# Shaping a nanobody interface on the Rho-binding antiterminator

An exposed β-sheet that mixes aliphatic and acidic side chains poses a particular chemical problem: a partner must cover the nonpolar surface while offering the neighbouring carboxylates something in exchange for the water they lose. The site considered here, on the bacterial Rho-binding antiterminator, is of this kind, and the binder is a nanobody. All structures and binding effects, however plausible, are computed predictions rather than measurements.

Target sequence: MSRISQDDVGRCDFLDVLEEAVTRGRPVAVQLRAGETFIDQLLDVLTENGDEFAVFRQHDRVSIGEISAVSRPEPSRAP

Starting nanobody: QVQLQESGGGLVQPGGSLRLSCAASGTSSSLYVMGWYRQAPGKERELVASITRRDRTIYAESVEGRFTISRDNVKNTLYLQMNSLKPEDTAMYYCRDIFYNSWGQGTQVTVSS

Predicted complex (target, then binder):
């Protein structure tokens, strides 16, 4: 599935993609600017003291500015 | 630092109910995203339920329909109502402030005849 880059779409559109993932309750594949990647369920997107954060089920929260891109993880196939 | 203290665990028969409480205190006591996790012996810690600041809730499939997460923002307290308890619900239950990644020390729930 298509990769959505924050640099390509801009902060506002990127946040909209994240909010949709929260609403649907589906996991996302996250690529950090530092190079780390992981798959996790996005629980919320919120603002704390003027900074925006993505909050995950298993991983520590990440500032939105630290995220390079998100994508749909490789879909789980029917067994 | 946010300090979390669970209470309400105990021994209960299958089909019984328990209500867990988690009192939050400290200089960073905002409850942005909170959750209950559990860990049975020999298993990894797993999310049981979470609740966001806007009261969106998520439940593990194994507990959906039986457990209800809620909170009281005036008391800074998170709750887990556990109904129709089964032996497989036996675990140490932990409160977590997911935003700050702070954990309580846990409260034991044992479901046994």
């Amino acid at each position: 599935m298509s990769r959505i880059s924050q640099d390509d779409v801009g902060r506002c559109d990127f946040l909209d993609v994240l909010e949709e993932a929260v609403t649907r309750g589906r996991p996302v594949a996250v690529q950090l600017r530092a190079g780390e990647t992981f798959i996790d369920q996005l629980l919320d997107v919120l603002t704390e003291n003027g900074d925006e954060f993505a909050v995950f089920r298993q991983h520590d929260r990440v500032s939105i500015g630290e995220i390079s891109a998100v994508s749909r993880p490789e879909p789980s196939r029917a067994p | 630092q946010v300090q979390l203290q669970e209470s309400g665990g105990g021994l209960v028969q299958p089909g019984g109910s328990l209500r867990l409480s988690c009192a939050a205190s400290g200089t960073s006591s905002s409850l942005y995203v909170m959750g209950w996790y559990r860990q049975a012996p020999g298993k990894e810690r797993e999310l049981v339920a979470s609740i966001t600041r806007r009261d969106r809730t998520i439940y593990a499939e194994s507990v959906e329909g039986r457990f209800t997460i809620s909170r009281d923002n005036v008391k800074n307290t998170l709750y887990l109502q556990m109904n129709s308890l089964k032996p497989e619900d036996t675990a140490m239950y932990y409160c977590r402030d997911i935003f700050y990644n702070s954990w309580g020390q846990g409260t034991q729930v044992t479901v046994s005849s």

Numbering runs sequentially along each chain and follows no antibody scheme. Initially, the binder's loops CDR1 and CDR3 cover target Leu43, Leu46 and Val55 and reach target Glu48, while CDR2 lies by target Asp44. Each round alters the working design, meaning the best binder found so far.

## CDR1 and its neighbours on the sheet

The first round puts aspartate in place of Tyr32 and arginine in place of Val33 in CDR1, with tryptophan in place of Tyr100 and glutamate in place of Asn101 in CDR3. As long as this set is included, the binder is predicted to fall far short of the working design, which is retained. No reliable binding geometry emerges. New carboxylates near target Glu48 and Asp60 may be repelled, but no single change can be blamed.

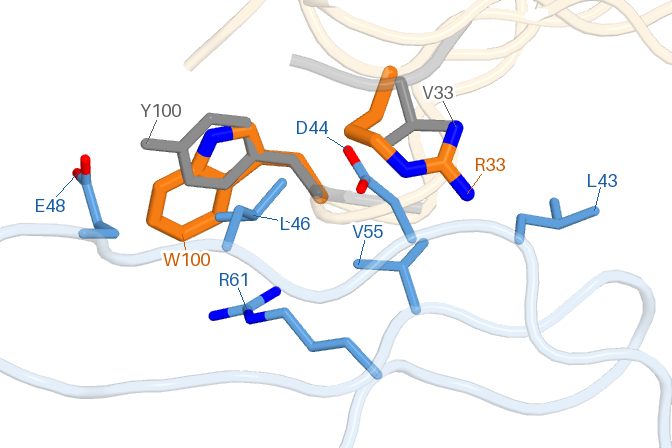
Arginine in place of Val33 and tryptophan in place of Tyr100, laid onto the earlier pose (old side chains gray, new orange), with target residues including Asp44, Glu48 and Val55 in blue. Only one of the repeated predictions is pictured each time, with dashes for its possible hydrogen bonds; the text counts only contacts that most of the models share.

Following the introduction of asparagine in place of Tyr32, leucine in place of Val33 and, in CDR2, asparagine in place of Ile58, the modelled complex is more stable. All three are carried forward. Binder Asn32 stays against target Leu46 and hydrogen-bonds to Glu48, on which the tyrosine merely rested. Binder Asn58 turns a glancing contact into a hydrogen bond with target Gln41, while the leucine keeps the valine's partners. Better polar pairing is a plausible explanation.

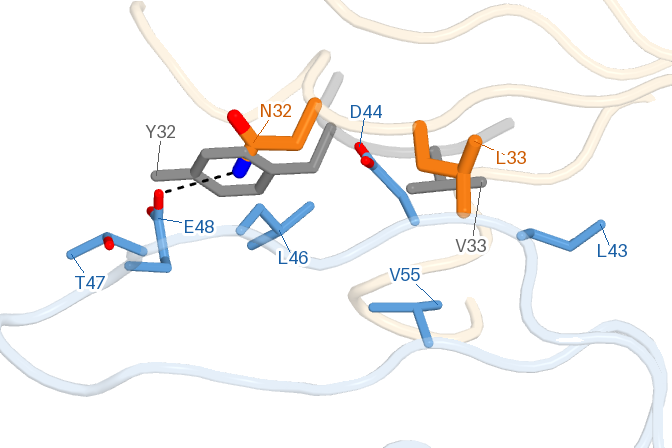
Leucine in place of Val33 and asparagine in place of Tyr32, beside target Leu43, Asp44, Leu46, Glu48 and Val55.

The next round combines aspartate in place of Asn32, tyrosine in place of Asn58, phenylalanine in place of Ile98 and arginine in place of Tyr100. When introduced into this binder, they impair predicted binding and are discarded. The nanobody docks differently: its residues 32 and 100 have no lasting partners, and both new rings settle by target Ile39. The loss of both hydrogen bonds to target Glu48 may contribute to the move.

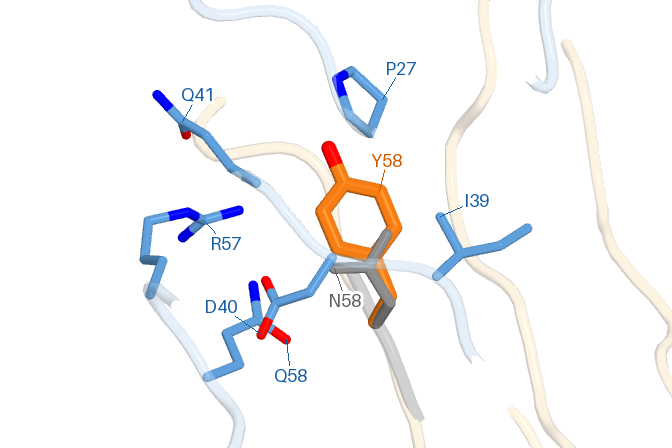
Tyrosine in place of Asn58, with the old binder laid onto the new pose, near target Pro27, Ile39, Asp40 and Gln41.

With valine back in place of Leu33, interaction with the target is expected to be favoured, and this becomes the working design. Valine still meets target Asp44 and Val55, although both it and binder Leu47 lose touch with target Leu43. These contacts do not explain the gain. The result does suggest that the second round owed its improvement to one or both asparagines.

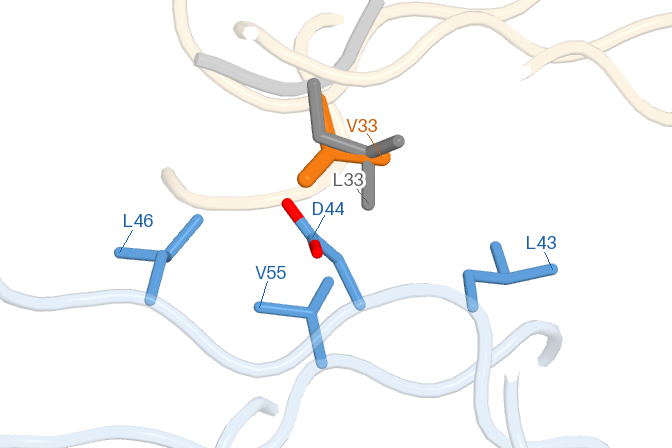
Valine in place of Leu33, among target Leu43, Asp44, Leu46 and Val55.

## The strand from target Leu43 to Glu48

The following round places leucine in place of Phe99 in CDR3; in computed standing, the variant is far below the working design and is set aside. Leucine keeps the backbone hydrogen bond to target Arg61 but no longer lies against that residue or target Val55. Binder Arg53 also loses its salt bridge to target Glu48. In this setting, either the reduced packing or the lost ion pair could be responsible.

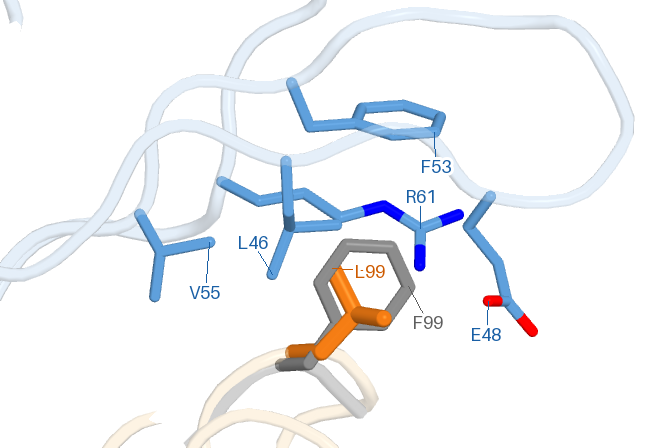
Leucine in place of Phe99, facing target Leu46, Glu48, Phe53, Val55 and Arg61.

Asparagine in place of Thr52, in CDR2, is a predicted impairment and is not adopted. The amide remains against target Asp44 and adds a hydrogen bond to the backbone of target Leu43. Meanwhile binder Arg53 transfers its salt bridge from target Glu48 to Asp44, a rearrangement that may cost more than the new bond returns.

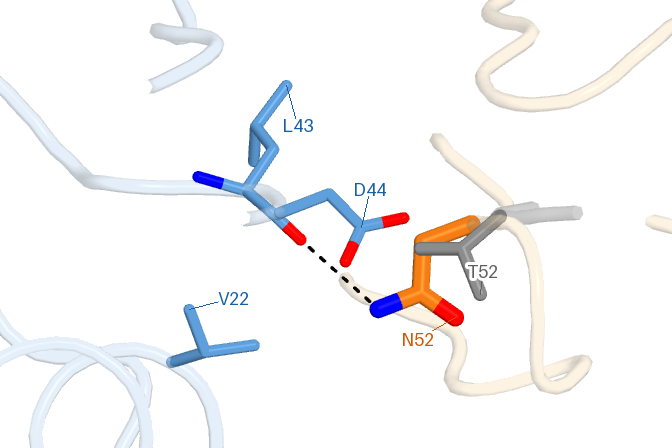
Asparagine in place of Thr52, near target Val22, Leu43 and Asp44.

As long as lysine in place of Asn32, threonine in place of Asn58 and leucine in place of Phe99 are included together, the binder is expected to trail the working design by a wide margin. The lysine forms a salt bridge with target Glu48, but binder Arg53 loses its own. Threonine only grazes target Gln41, and leucine covers less of the sheet than the ring did. The new ion pair apparently cannot offset these losses, and the set is dropped.

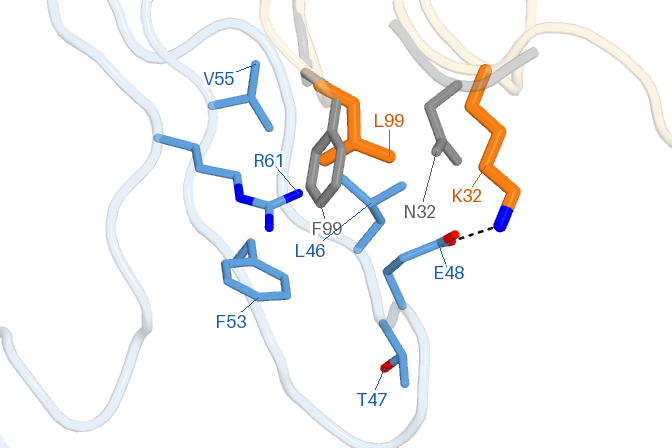
Leucine in place of Phe99 and lysine in place of Asn32, with target Leu46, Glu48, Phe53, Val55 and Arg61.

Following the single change of lysine in place of Asn32, the modelled complex is much less stable, so the working design stands. Again the lysine pairs with target Glu48 and binder Arg53 ceases to. The two cations seem to compete for one carboxylate, which could leave the arginine at the interface with its charge uncompensated.

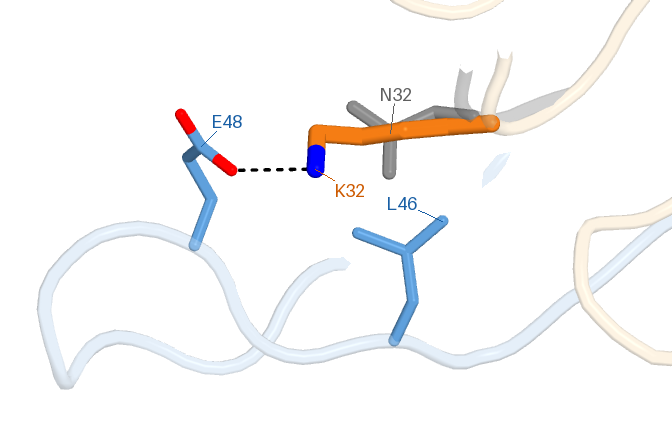
Lysine in place of Asn32, beside target Leu46 and Glu48.

When introduced alone into CDR2, serine in place of Arg53 severely impairs predicted binding, and the variant is rejected. Serine hydrogen-bonds to target Asp44 through both backbone and side chain. However, the arginine's bond to the backbone of target Thr47 and its salt bridge to Glu48 are gone, and leaving that acid without a countercharge is a likely cost.

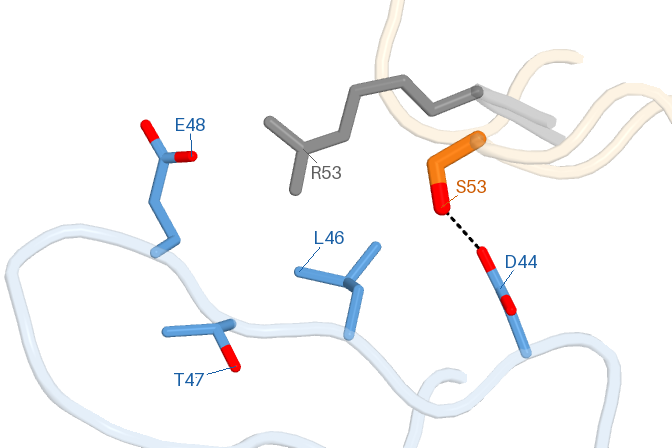
Serine in place of Arg53, along target Asp44, Leu46, Thr47 and Glu48.

The next variant carries lysine in place of Asn32, asparagine in place of Thr52, serine in place of Arg53 and leucine in place of Phe99. Under this combination, interaction is predicted to be strongly favoured, and all four changes enter the working design, although each was harmful alone.

The contacts suggest a division of labour. Binder Lys32 supplies target Glu48 with the countercharge that serine cannot, and no arginine remains at 53 to compete. Binder Asn52 and Ser53 hydrogen-bond to the target's Leu43 backbone and to its Asp44, respectively. Beside the smaller Leu99, binder Tyr100 settles against target Glu48. Each change thus seems to depend on its surroundings, and the gain belongs to the set.

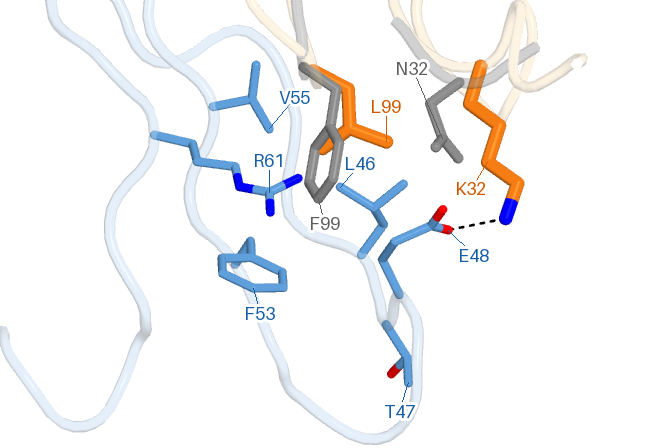
Leucine in place of Phe99 and lysine in place of Asn32, around target Leu46, Thr47, Glu48, Val55 and Arg61.

## CDR3 over target Phe53 and Val55

Tryptophan in place of Leu99 gives a variant whose computed standing is below the working design, so leucine stays. The indole reaches target Phe53, Val55 and Arg61, but binder Tyr100 loses both its hydrogen bond and its packing with target Glu48. Wider coverage appears to come at the neighbour's expense.

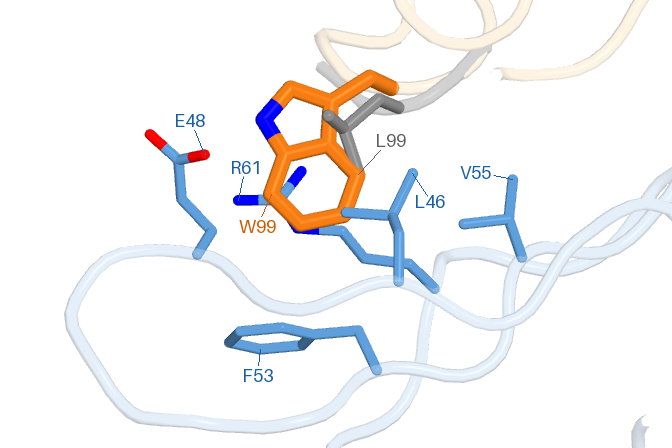
Tryptophan in place of Leu99, over target Leu46, Glu48, Phe53, Val55 and Arg61.

Phenylalanine in place of Leu99 is a predicted impairment and is not kept. The ring recovers its earlier contacts, while binder Tyr100 no longer rests against target Glu48. This reversion isolates position 99 and shows that its preference has reversed: phenylalanine is favoured before the changes at binder positions 32, 52 and 53, and leucine afterwards. Perhaps leucine is affordable only once the salt bridge to target Glu48 no longer depends on binder Arg53.

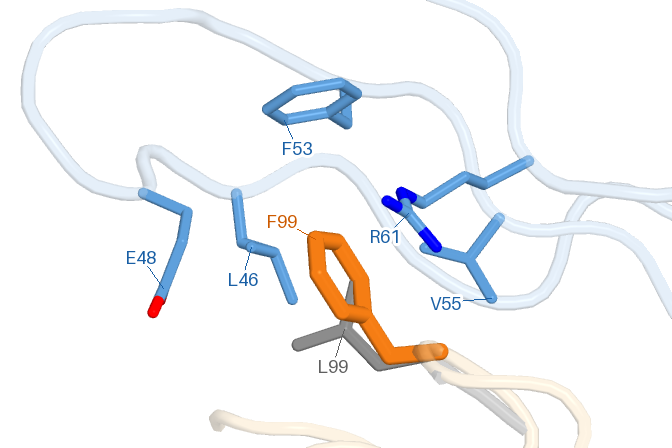
Phenylalanine in place of Leu99, with target Leu46, Glu48, Phe53, Val55 and Arg61.

As long as arginine in place of Ser53, tyrosine in place of Asn58 and tryptophan in place of Leu99 are included, the binder is expected to bind far more weakly than the working design, which is unchanged. Side-chain hydrogen bonds to target Asp44, Gln41 and Glu48 disappear, and the restored arginine finds no salt bridge. Added aromatic packing seems a poor exchange for this polar network.

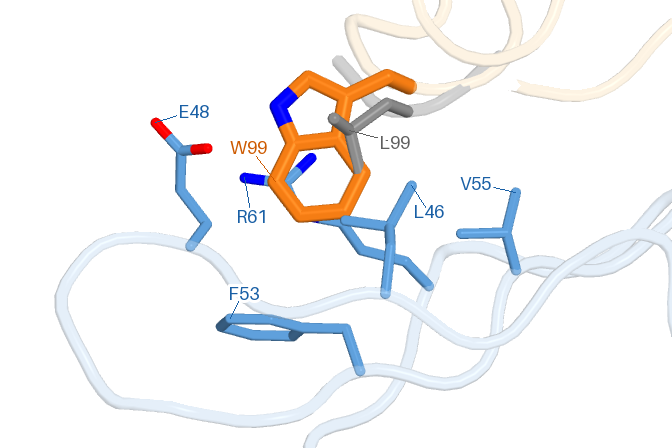
Tryptophan in place of Leu99, near target Leu46, Glu48, Phe53, Val55 and Arg61.

## CDR2, the target helix and the adjoining sheet

Following the introduction of asparagine in place of Arg54, the modelled complex is about equally stable, and arginine is retained. The salt bridge to Glu19 on the target helix vanishes with no persistent contact to replace it. It probably contributes little, as is common for ion pairs open to water.

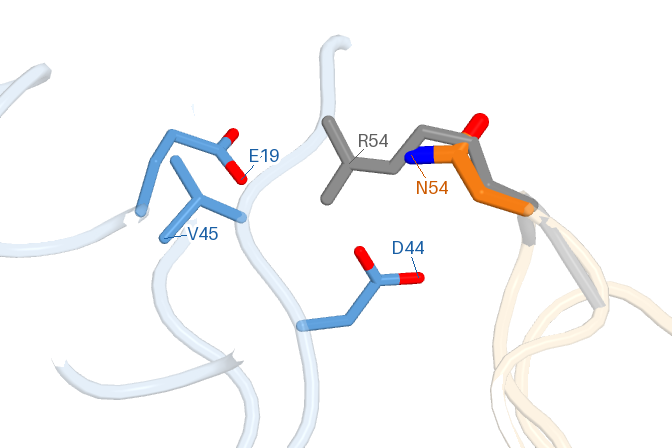
Asparagine in place of Arg54, with target Glu19, Asp44 and Val45.

When introduced into this binder, methionine in place of Arg56 has no appreciable effect on predicted binding and is not taken up. Both side chains lie against target Val22 and Thr23, which suggests that this contact uses the arginine's aliphatic stem more than its charge.

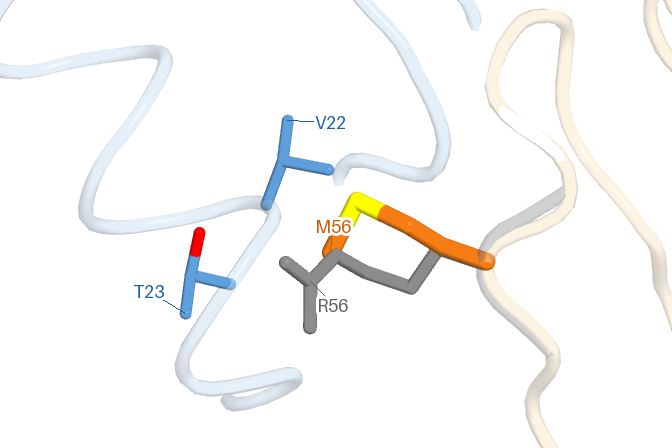
Methionine in place of Arg56, beside target Val22 and Thr23.

With aspartate in place of Asn52, interaction is expected to be disfavoured, so asparagine remains. Aspartate has nearly the same shape but cannot donate the hydrogen bond to the backbone of target Leu43, and it brings a negative charge close to target Asp44. Binder Arg56 gains salt bridges to target Glu19 and Asp44, apparently without making up the difference.

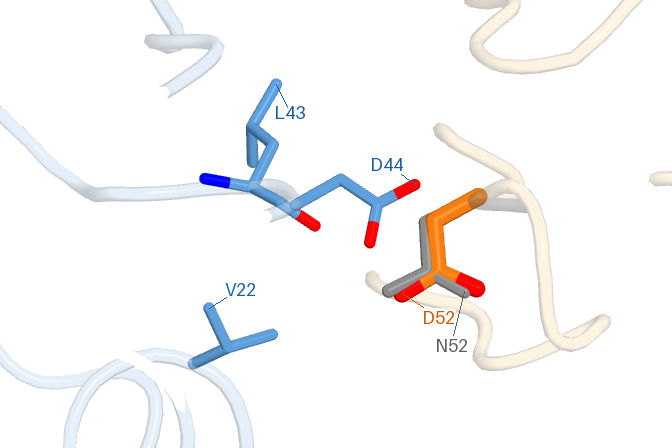
Aspartate in place of Asn52, near target Val22, Leu43 and Asp44.

Another round brings alanine in place of Ser53, phenylalanine in place of Arg54, tyrosine in place of Ile98 and glutamine in place of Tyr100. Its computed standing is far below the working design, and it is discarded. With no dependable model of the complex, contacts cannot explain the result. Removing the hydroxyls that served target Asp44 and Glu48 may matter, as may crowding over target Leu43 and Val55.

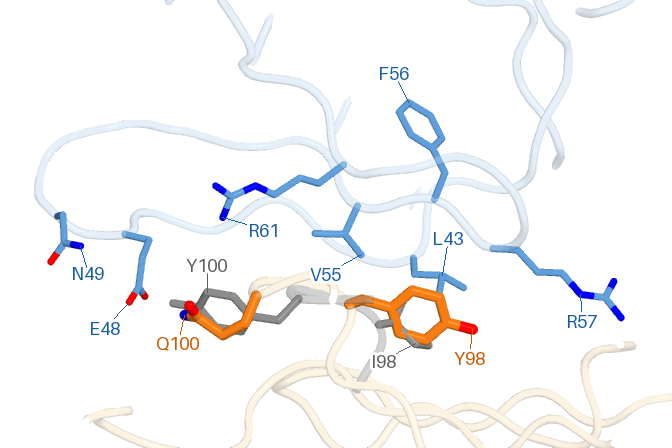
Tyrosine in place of Ile98 and glutamine in place of Tyr100, with target Leu43, Glu48, Val55, Arg57 and Arg61.

## The interface as a whole

The best design overall arises in the tenth round. It differs from the start by Lys32, Asn52, Ser53, Asn58 and Leu99, and is predicted to bind far better, with a confidently modelled interface.

Final nanobody: QVQLQESGGGLVQPGGSLRLSCAASGTSSSLKVMGWYRQAPGKERELVASINSRDRTNYAESVEGRFTISRDNVKNTLYLQMNSLKPEDTAMYYCRDILYNSWGQGTQVTVSS

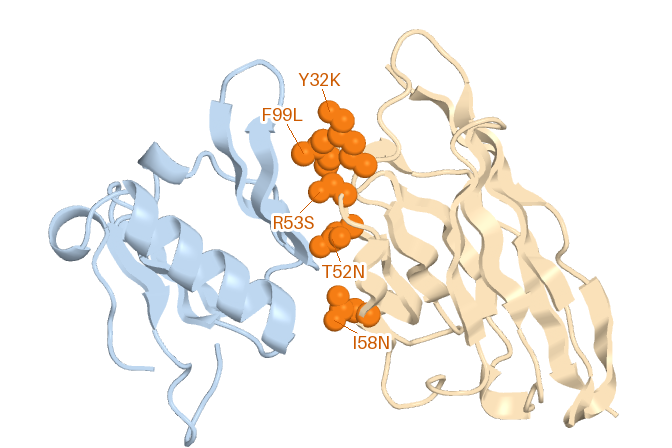
The whole final complex, with the target pale blue, the binder pale orange and the side chains that differ from the start as orange spheres.

The predictions favour a binder that gives each acid on the target strand its own partners. Target Glu48 takes a single cation, binder Lys32, supported by Tyr100. Target Asp44 and the adjacent backbone take small, neutral hydrogen-bond donors at binder positions 52 and 53, and target Gln41 pairs with an amide at 58. In this arrangement the nonpolar surface is best covered by modest aliphatic side chains, the binder's Val33, Ile98 and Leu99. Binder Tyr37 and Arg96 bond to the backbone of target Arg57, and binder Asn101 to target Asp60, though none is tested alone. Binder positions 54 and 56, facing the helix, each tolerate the loss of charge.

The predictions argue against a carboxylate beside the target's acids, two cations competing for target Glu48, and an aromatic ring at binder position 99 once Lys32, Asn52 and Ser53 are present. Above all, they favour choosing binder positions 32, 52, 53 and 99 together, because single changes there give a misleading picture of the combination.